The target is a pyridoxamine 5'-phosphate oxidase family protein from Sphingomonas.

Target sequence: MDAALTQEVSVEDQAARILDARRVMAISTVRPDGWPQTTIVGYANDGLTIYFIIFRSSQKFANIQHDDRISIAVGEEPRDLRHLEAVYAGAHVFEVTDLKQAEHAWRLLTHRHPNLTQFEVPDKAETALMCANCKHVSVLDYSQGIAGQKTIW

The starting design was a 90-residue minibinder: HILSMEEILEQARNGEIKSKPIFKYHGHASPLEQQEFLRALQEIAAEQQSELLVDLLLLFVLFGAIDDEDPEYRSMNPEEQIEYSKKRDQ

The two are predicted to dock like this:
Amino acid sequence: MDAALTQEVSVEDQAARILDARRVMAISTVRPDGWPQTTIVGYANDGLTIYFIIFRSSQKFANIQHDDRISIAVGEEPRDLRHLEAVYAGAHVFEVTDLKQAEHAWRLLTHRHPNLTQFEVPDKAETALMCANCKHVSVLDYSQGIAGQKTIW
Amino acid sequence: HILSMEEILEQARNGEIKSKPIFKYHGHASPLEQQEFLRALQEIAAEQQSELLVDLLLLFVLFGAIDDEDPEYRSMNPEEQIEYSKKRDQ
Repeated sequence: MDAALTQEVSVEDQAARILDARRVMAISTVRPDGWPQTTIVGYANDGLTIYFIIFRSSQKFANIQHDDRISIAVGEEPRDLRHLEAVYAGAHVFEVTDLKQAEHAWRLLTHRHPNLTQFEVPDKAETALMCANCKHVSVLDYSQGIAGQKTIW
Repeated sequence: HILSMEEILEQARNGEIKSKPIFKYHGHASPLEQQEFLRALQEIAAEQQSELLVDLLLLFVLFGAIDDEDPEYRSMNPEEQIEYSKKRDQ
């Protein structure tokens, strides 16, 4: 991007700002039978990289082993349409195995969810720390008009 | 110390879960056992009107999604899941 374009709020920056302001997302994973499963999950992000923790015994963990593509929605019902903000994303998801990345993700998660420290450090035998790299991102922001949706591929 | 699901329920019933750290859920429990644990904890939280127990439930839901599918379906392997859905979709 040239210098003139860096003065505008990019879709990536706008999406990151909305993600920074929230703690909970809806994720859709694909069951082995092809039906989507949509669940509510706590998260923390670093830009468009999203971290979350799930149990290895959950259906969503099994779905991800079968198909690593997920769909994400972050947003909430606004008091006023002019305050409607949302991020919709398609992502590839994988389990974090790098120690430095896991430490970074844990700091982000505990900062966003302070009550998480009521648990001991996650036991890898029972839980999986997941990383979603957003690939298709759409931002909805009605504060700038109804046609405020932007998409990155 | 790490507490079992049964110990967590016992301590919850007795009002013994305070602001102290509570260890994570053991993942070796079957899907049905996990669902029963969450149901029991929810009942105790409602009976006691305990915000602490509601916060604990929320943490399990948000960071484990333990009760994220029908336990019968969750207990199947992928091949069984596919076959189960074919019967129901017929």

The site on the target combines a hydrophobic region (I53, F55, L116, F119, P122) with a polar one (R31, D33, Q37, S57 to K60). All structures and outcomes described here came from computation, and none was measured in an experiment. Each trial edited the best design so far, called the parent.

## Trial 1: Position 55

D55→E lengthened an acidic side chain in binder helix 4 that grazed target N115. The prediction was essentially unchanged, and the parent stayed. The variant could not be placed reliably, so what the extra reach did is unknown.

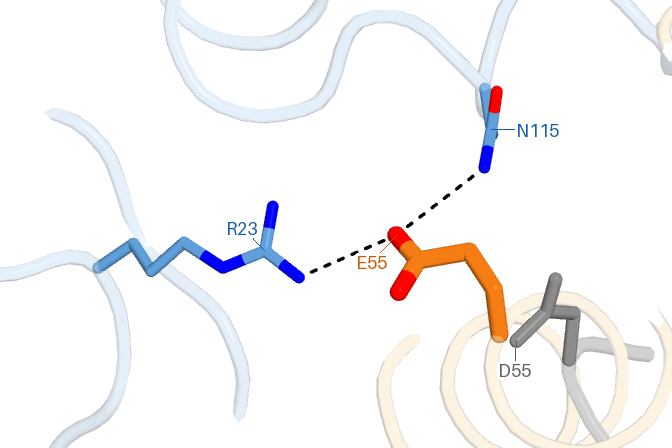
D55→E near target R23 and N115, with the old side chain gray, the new one orange and target residues blue. These views use one predicted model apiece and draw its polar contacts as dashes; the text follows the consensus of the predictions, so the two can differ.

## Trial 2: Positions 19, 52, 73 and 78

S19→M and L52→I changed residues that brushed target Q118. They came with Y73→F, whose tyrosine hydrogen-bonded to target R31 and D33, and P78→R, whose proline rested on target P32. The result was a predicted loss, with no dependable pose. Removing the tyrosine hydroxyl is a plausible cause, though the edits cannot be separated.

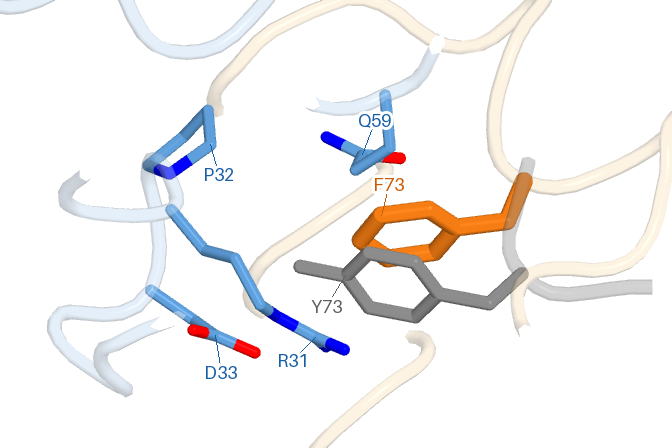
Y73→F beside target R31, P32, D33 and Q59.

## Trial 3: Position 74

R74→M replaced a helix 5 arginine that only skimmed target S57 and Q59. This brought a predicted gain and became the parent.

M74 packed against target S58, and binder D55 gained a hydrogen bond to target N115, while contacts elsewhere with target F55, S57 and F119 lapsed. A neutral, flexible side chain may suit a surface that already carries positive charge from target R31 and K60.

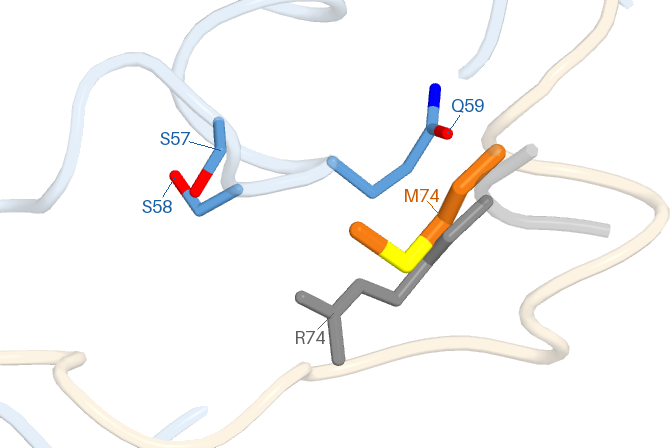
R74→M beside target S57, S58 and Q59.

## Trial 4: Positions 64, 69, 85 and 89

G64→Y and E69→Y altered the loop after helix 4, while S85→Y and D89→L altered helix 6. The glycine had lain near target F55, the glutamate formed a salt bridge with target R31, the serine hydrogen-bonded to target R31 and D33, and the aspartate to target W35.

A large predicted loss followed, leaving the pose uncertain. Crowding and the removal of matched polar groups could both have contributed.

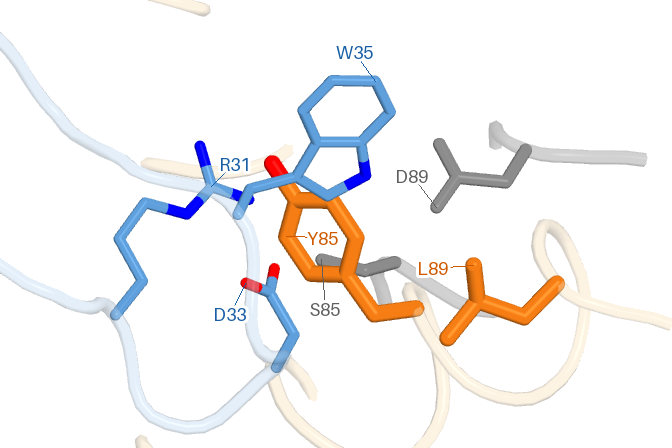
S85→Y and D89→L laid onto the earlier design's pose, with target R31, D33 and W35.

## Trial 5: Positions 23, 63, 68 and 81

This trial combined F23→Y, F63→P, D68→Y and Q81→N. Binder F23 had no stable partner, but F63 lay against target G42, I53, H113 and L116. Binder D68 paired with the charge of target K60 and bonded to the backbone there, and Q81 hydrogen-bonded to target Q59.

The predicted loss was large, and no trustworthy pose emerged. Proline may have distorted helix 4 while removing its aromatic contact, and tyrosine could not supply the aspartate's charge.

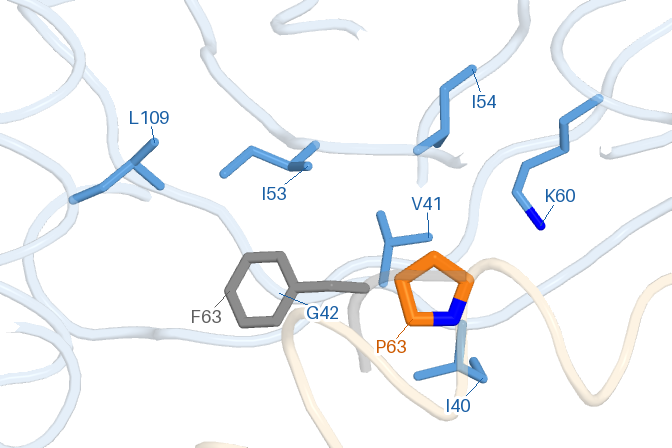
F63→P among target I40, V41, G42, I53, I54, K60 and L109.

## Trial 6: Positions 62, 69, 82 and 89

The edits were L62→K, E69→D, I82→P and D89→A. The leucine had touched target V24 and shared a backbone hydrogen bond with target G42. The glutamate paired with target R31, the isoleucine covered target P32 and D33, and the aspartate bonded to target W35.

Together they produced a large predicted loss and an unresolved placement. A charge at a hydrophobic contact and a proline within helix 6 are both reasonable suspects.

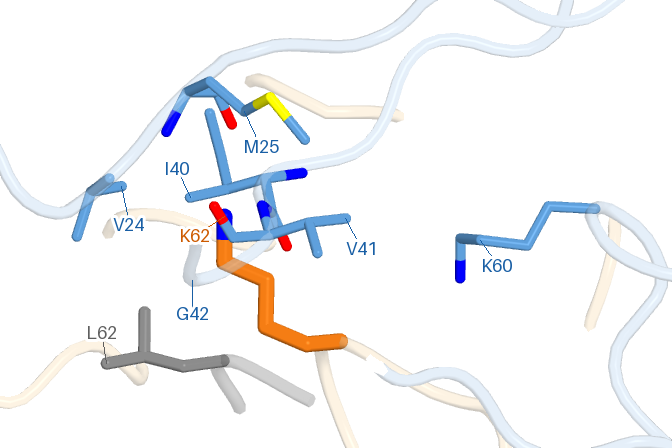
L62→K laid onto the earlier design's pose, with target V24, M25, I40, V41, G42 and K60.

## Trial 7: Positions 24 and 73

K24→T changed a residue without a lasting contact, and Y73→E replaced the tyrosine that bonded to target R31 and D33 and leaned on target Q59. The pair suffered a large predicted loss and could not be positioned with confidence. Glutamate lacks the ring and might be repelled by target D33, although a cost from K24→T cannot be excluded.

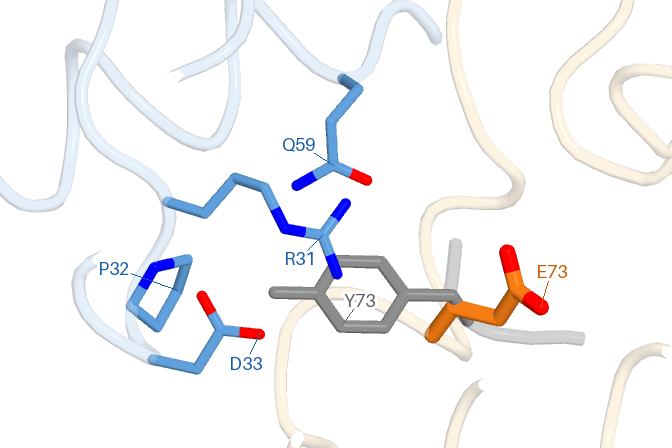
Y73→E beside target R31, P32, D33 and Q59.

## Trial 8: Position 56

L56→Q put a polar amide in place of a helix 4 leucine that lightly touched target F119. This edit alone gave a predicted loss. With no reliable pose the reason is tentative, but the position probably favors a hydrophobic side chain, either to meet that ring or to support the binder's fold.

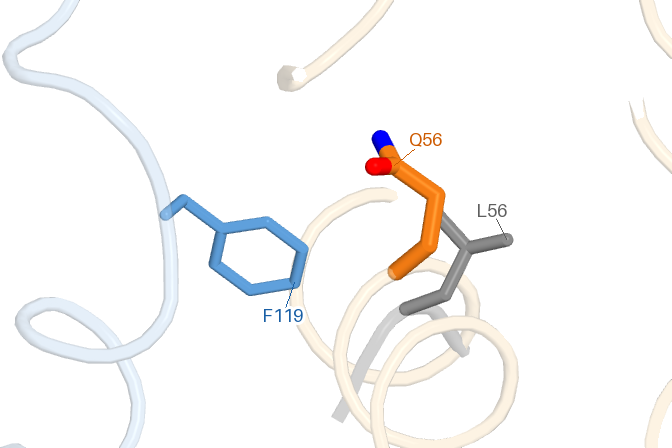
L56→Q beside target F119.

## Trial 9: Positions 22, 26, 56 and 68

I22→L and H26→Y changed helix 2 residues with no consistent contacts in the parent. They were joined by L56→Y, at the edge of target F119, and D68→N, which neutralized the aspartate held by target Q59 and K60. The outcome was a large predicted gain, and all four edits were carried forward.

The pose shifted. Binder Y26 and F23 now packed against target F55, Y56 met target F119, and binder S19 and H28 reached target E120 and E126, respectively. Neither L22 nor N68 of the binder held a steady contact, but its D67 occupied the polar site that D68 had left. Added aromatic packing with an acid still at target K60 may explain the gain, though no edit can be credited alone.

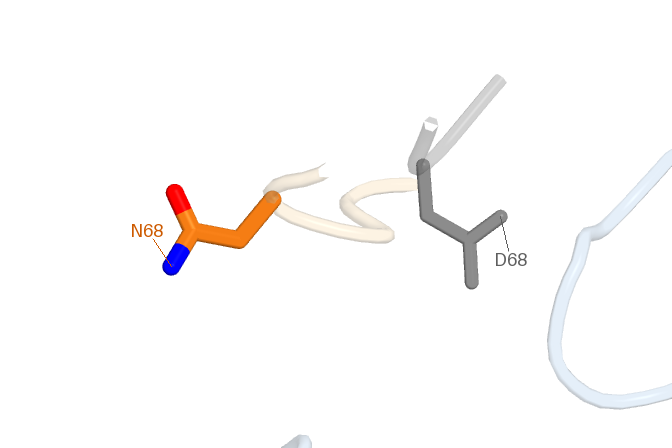
D68→N with the old binder laid onto the new pose and no target residue close enough to be drawn.

## Trial 10: Positions 63 and 66

F63→I shrank the side chain that now contacted target I53, F55, L116 and P122, and I66→V trimmed a loop residue on the fringe of target T39 and K60. Neither gain nor loss was predicted, so the parent was kept.

I63 retained only target I53 and F55. New hydrogen bonds involving the backbone, from binder V66 and D67 to target K60 and from binder G64 to target I53, may have offset the reduced packing.

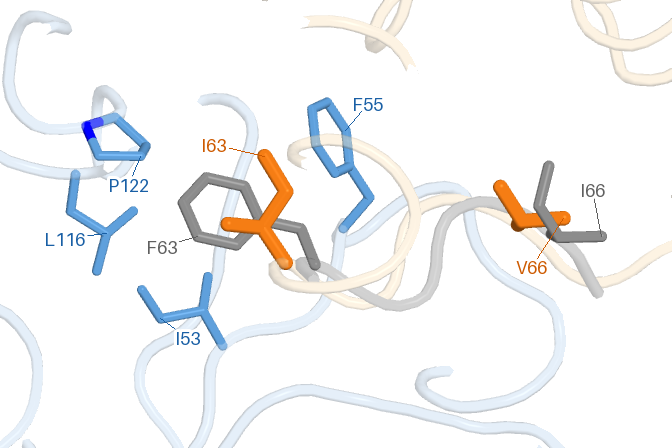
F63→I and I66→V with target I53, F55, L116 and P122.

## Trial 11: Position 73

Y73→G removed the whole side chain that hydrogen-bonded to target R31 and D33 and packed against target R31 and Q59. It registered as a predicted loss. G73 made no persistent contact, and a new salt bridge from binder R88 to target D33 did not make up the difference. Glycine may also have loosened helix 5. Along with the less direct phenylalanine and glutamate trials, this suggests that both ring and hydroxyl matter.

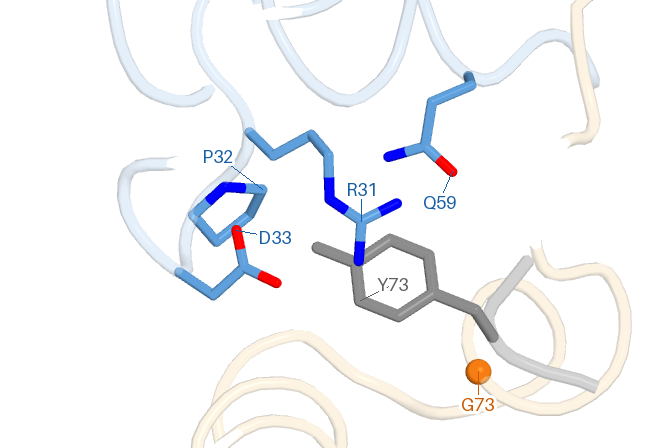
Y73→G beside target R31, P32, D33 and Q59.

## Trial 12: Positions 55 and 67

D55→E and D67→E each lengthened an acid by one methylene group. The first aspartate had scarcely reached target Q118 and F119; the second bonded to target Q37 and the Q59 backbone and formed a salt bridge with target K60. A predicted gain made this variant the parent.

E55 packed against target F119. E67 kept the salt bridge and side-chain hydrogen bonds, adding packing on target T39 and K60 and a bond to the K60 backbone. The longer acid probably filled this site better. D55→E alone had been neutral, but that was before the pose shifted, so either edit may have helped.

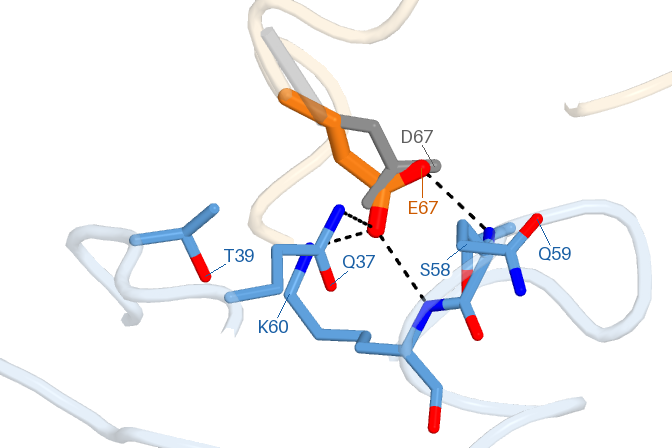
D67→E among target Q37, T39, S58, Q59 and K60.

## Trial 13: Positions 24, 60, 64 and 85

K24→H, F60→A, G64→W and S85→H were made together. The lysine had rested on target E126 and the phenylalanine on target F55, while the glycine backbone bonded to target K60 and the serine to target D33.

The variant showed a large predicted loss, without a credible pose. Alanine gave up aromatic surface, and tryptophan may not fit where the loop approaches the target so closely. Both bulky replacements of binder G64 accompanied large losses, though neither was tested alone.

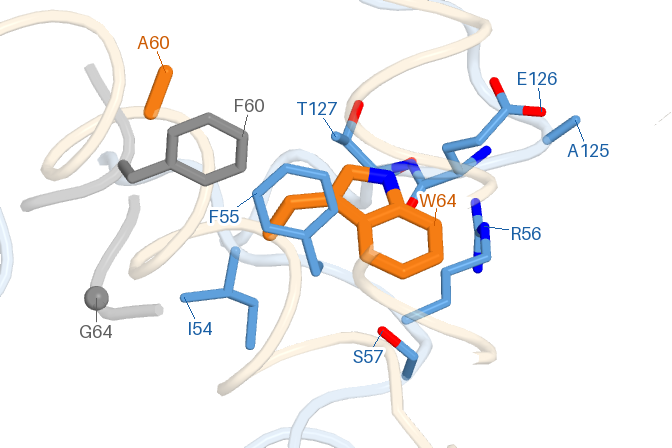
G64→W and F60→A laid onto the earlier design's pose, with target I54, F55, R56, S57, A125, E126 and T127.

## Trial 14: Positions 38 and 63

L38→V, at a helix 3 position with no regular target contact, accompanied another try of F63→I, whose ring touched target I53, F55, L116 and P122. This time a loss was predicted.

I63 again fell short of target L116 and P122, and binder F60 again left target F55. The extra loop hydrogen bonds of trial 10 did not appear, which may have exposed the cost of the smaller side chain. Valine could also have weakened helix 3.

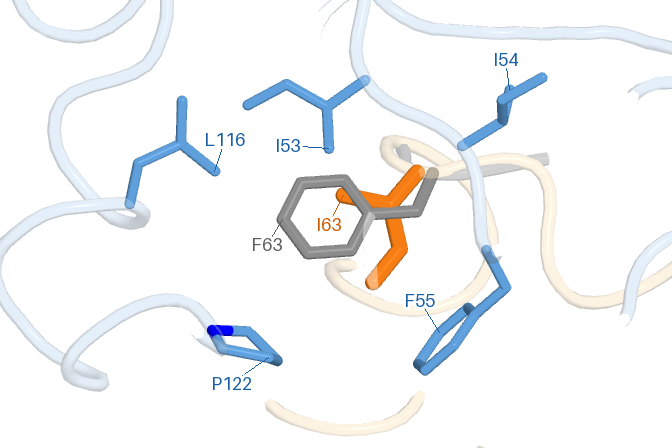
F63→I among target I53, I54, F55, L116 and P122.

## Trial 15: Positions 24, 42, 50 and 67

K24→R changed the lysine lying on target E126, and Q42→R and S50→N changed residues without stable contacts. E67→D shortened the acid nestled among target Q37, T39 and S58 to K60. The combination led to a predicted loss.

R24 formed salt bridges with target D123 and E126. D67 kept its own to target K60, but lost the bond to that residue's backbone and the packing on target T39, S58 and K60. This supports a preference for glutamate here, without isolating it.

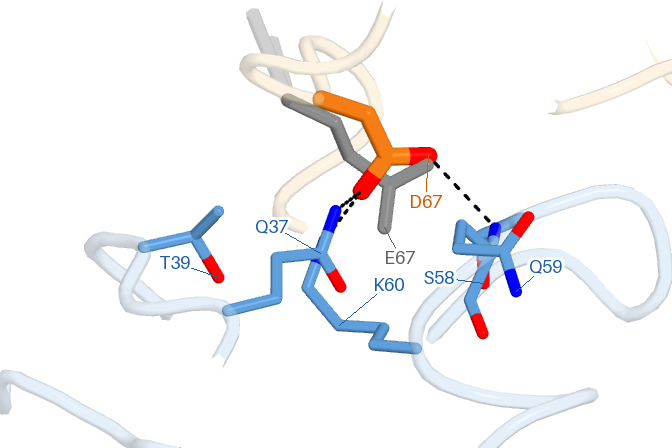
E67→D among target Q37, T39, S58, Q59 and K60.

## Trial 16: Positions 56 and 82

Y56→L restored leucine where tyrosine met target F119, and I82→V shortened the residue on target P32. The prediction stayed about level, and the parent remained.

L56 still reached target F119, now joined by binder L52, and V82 touched target P32 and D33. Smaller hydrophobic side chains apparently sufficed at both positions.

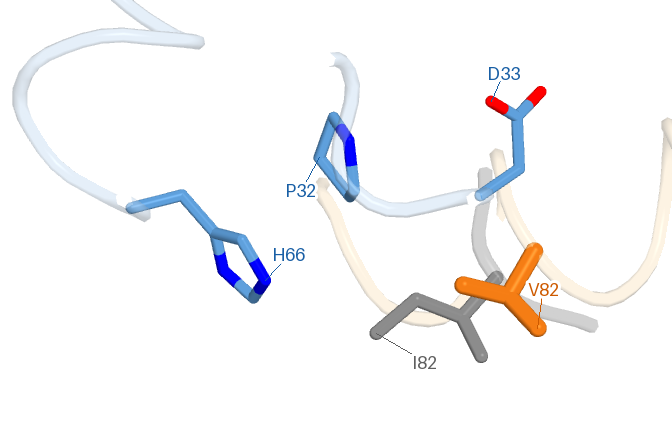
I82→V near target P32, D33 and H66.

## Trial 17: Positions 56 and 77

Y56→L, facing target F119, was paired with N77→T at a loop position lacking a steady partner. No appreciable change was predicted, and neither edit was kept. Binder L56 and L52 again covered target F119, suggesting that the gain in trial 9 did not depend on tyrosine at this position.

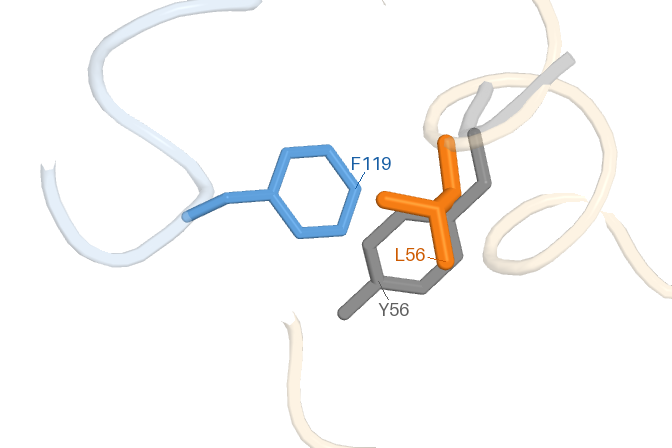
Y56→L beside target F119.

## The final design

The best design came from trial 12 and represented a large predicted gain over the start, with a confidently modelled interface. It carried I22→L, H26→Y, D55→E, L56→Y, D67→E, D68→N and R74→M.

Final sequence: HILSMEEILEQARNGEIKSKPLFKYYGHASPLEQQEFLRALQEIAAEQQSELLVEYLLLFVLFGAIENEDPEYMSMNPEEQIEYSKKRDQ

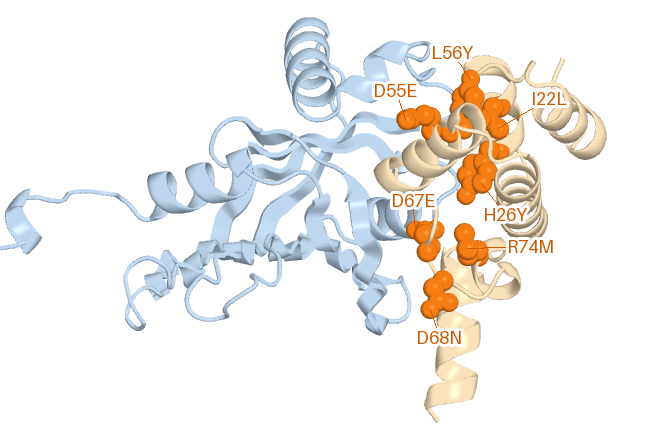
The final complex, with the target pale blue, the binder pale orange and side chains that differ from the start as orange spheres.

## What this target wants

On the hydrophobic side, the predictions favored aromatic binder residues at 23, 26, 60 and 63 around target F55, with F63 also reaching target I53, L116 and P122. Target F119 was covered by binder E55, L59 and either tyrosine or leucine at 56. Binder L62 supplied a backbone hydrogen bond to target G42.

On the polar side, they favored a loop acid against target Q59 and K60, best supplied by binder E67, and tyrosine at 73 spanning target R31 and D33. Binder E69 and S85 added to that network, methionine was preferred to arginine at 74, and isoleucine or valine at 82 covered target P32.

The clearest things to avoid in the binder were glutamine at 56 and removal of the Y73 side chain. Combined edits also argued, less directly, against bulk at 64 or 85, alanine at 60, charge at 62, and proline in helix 4 or at 82.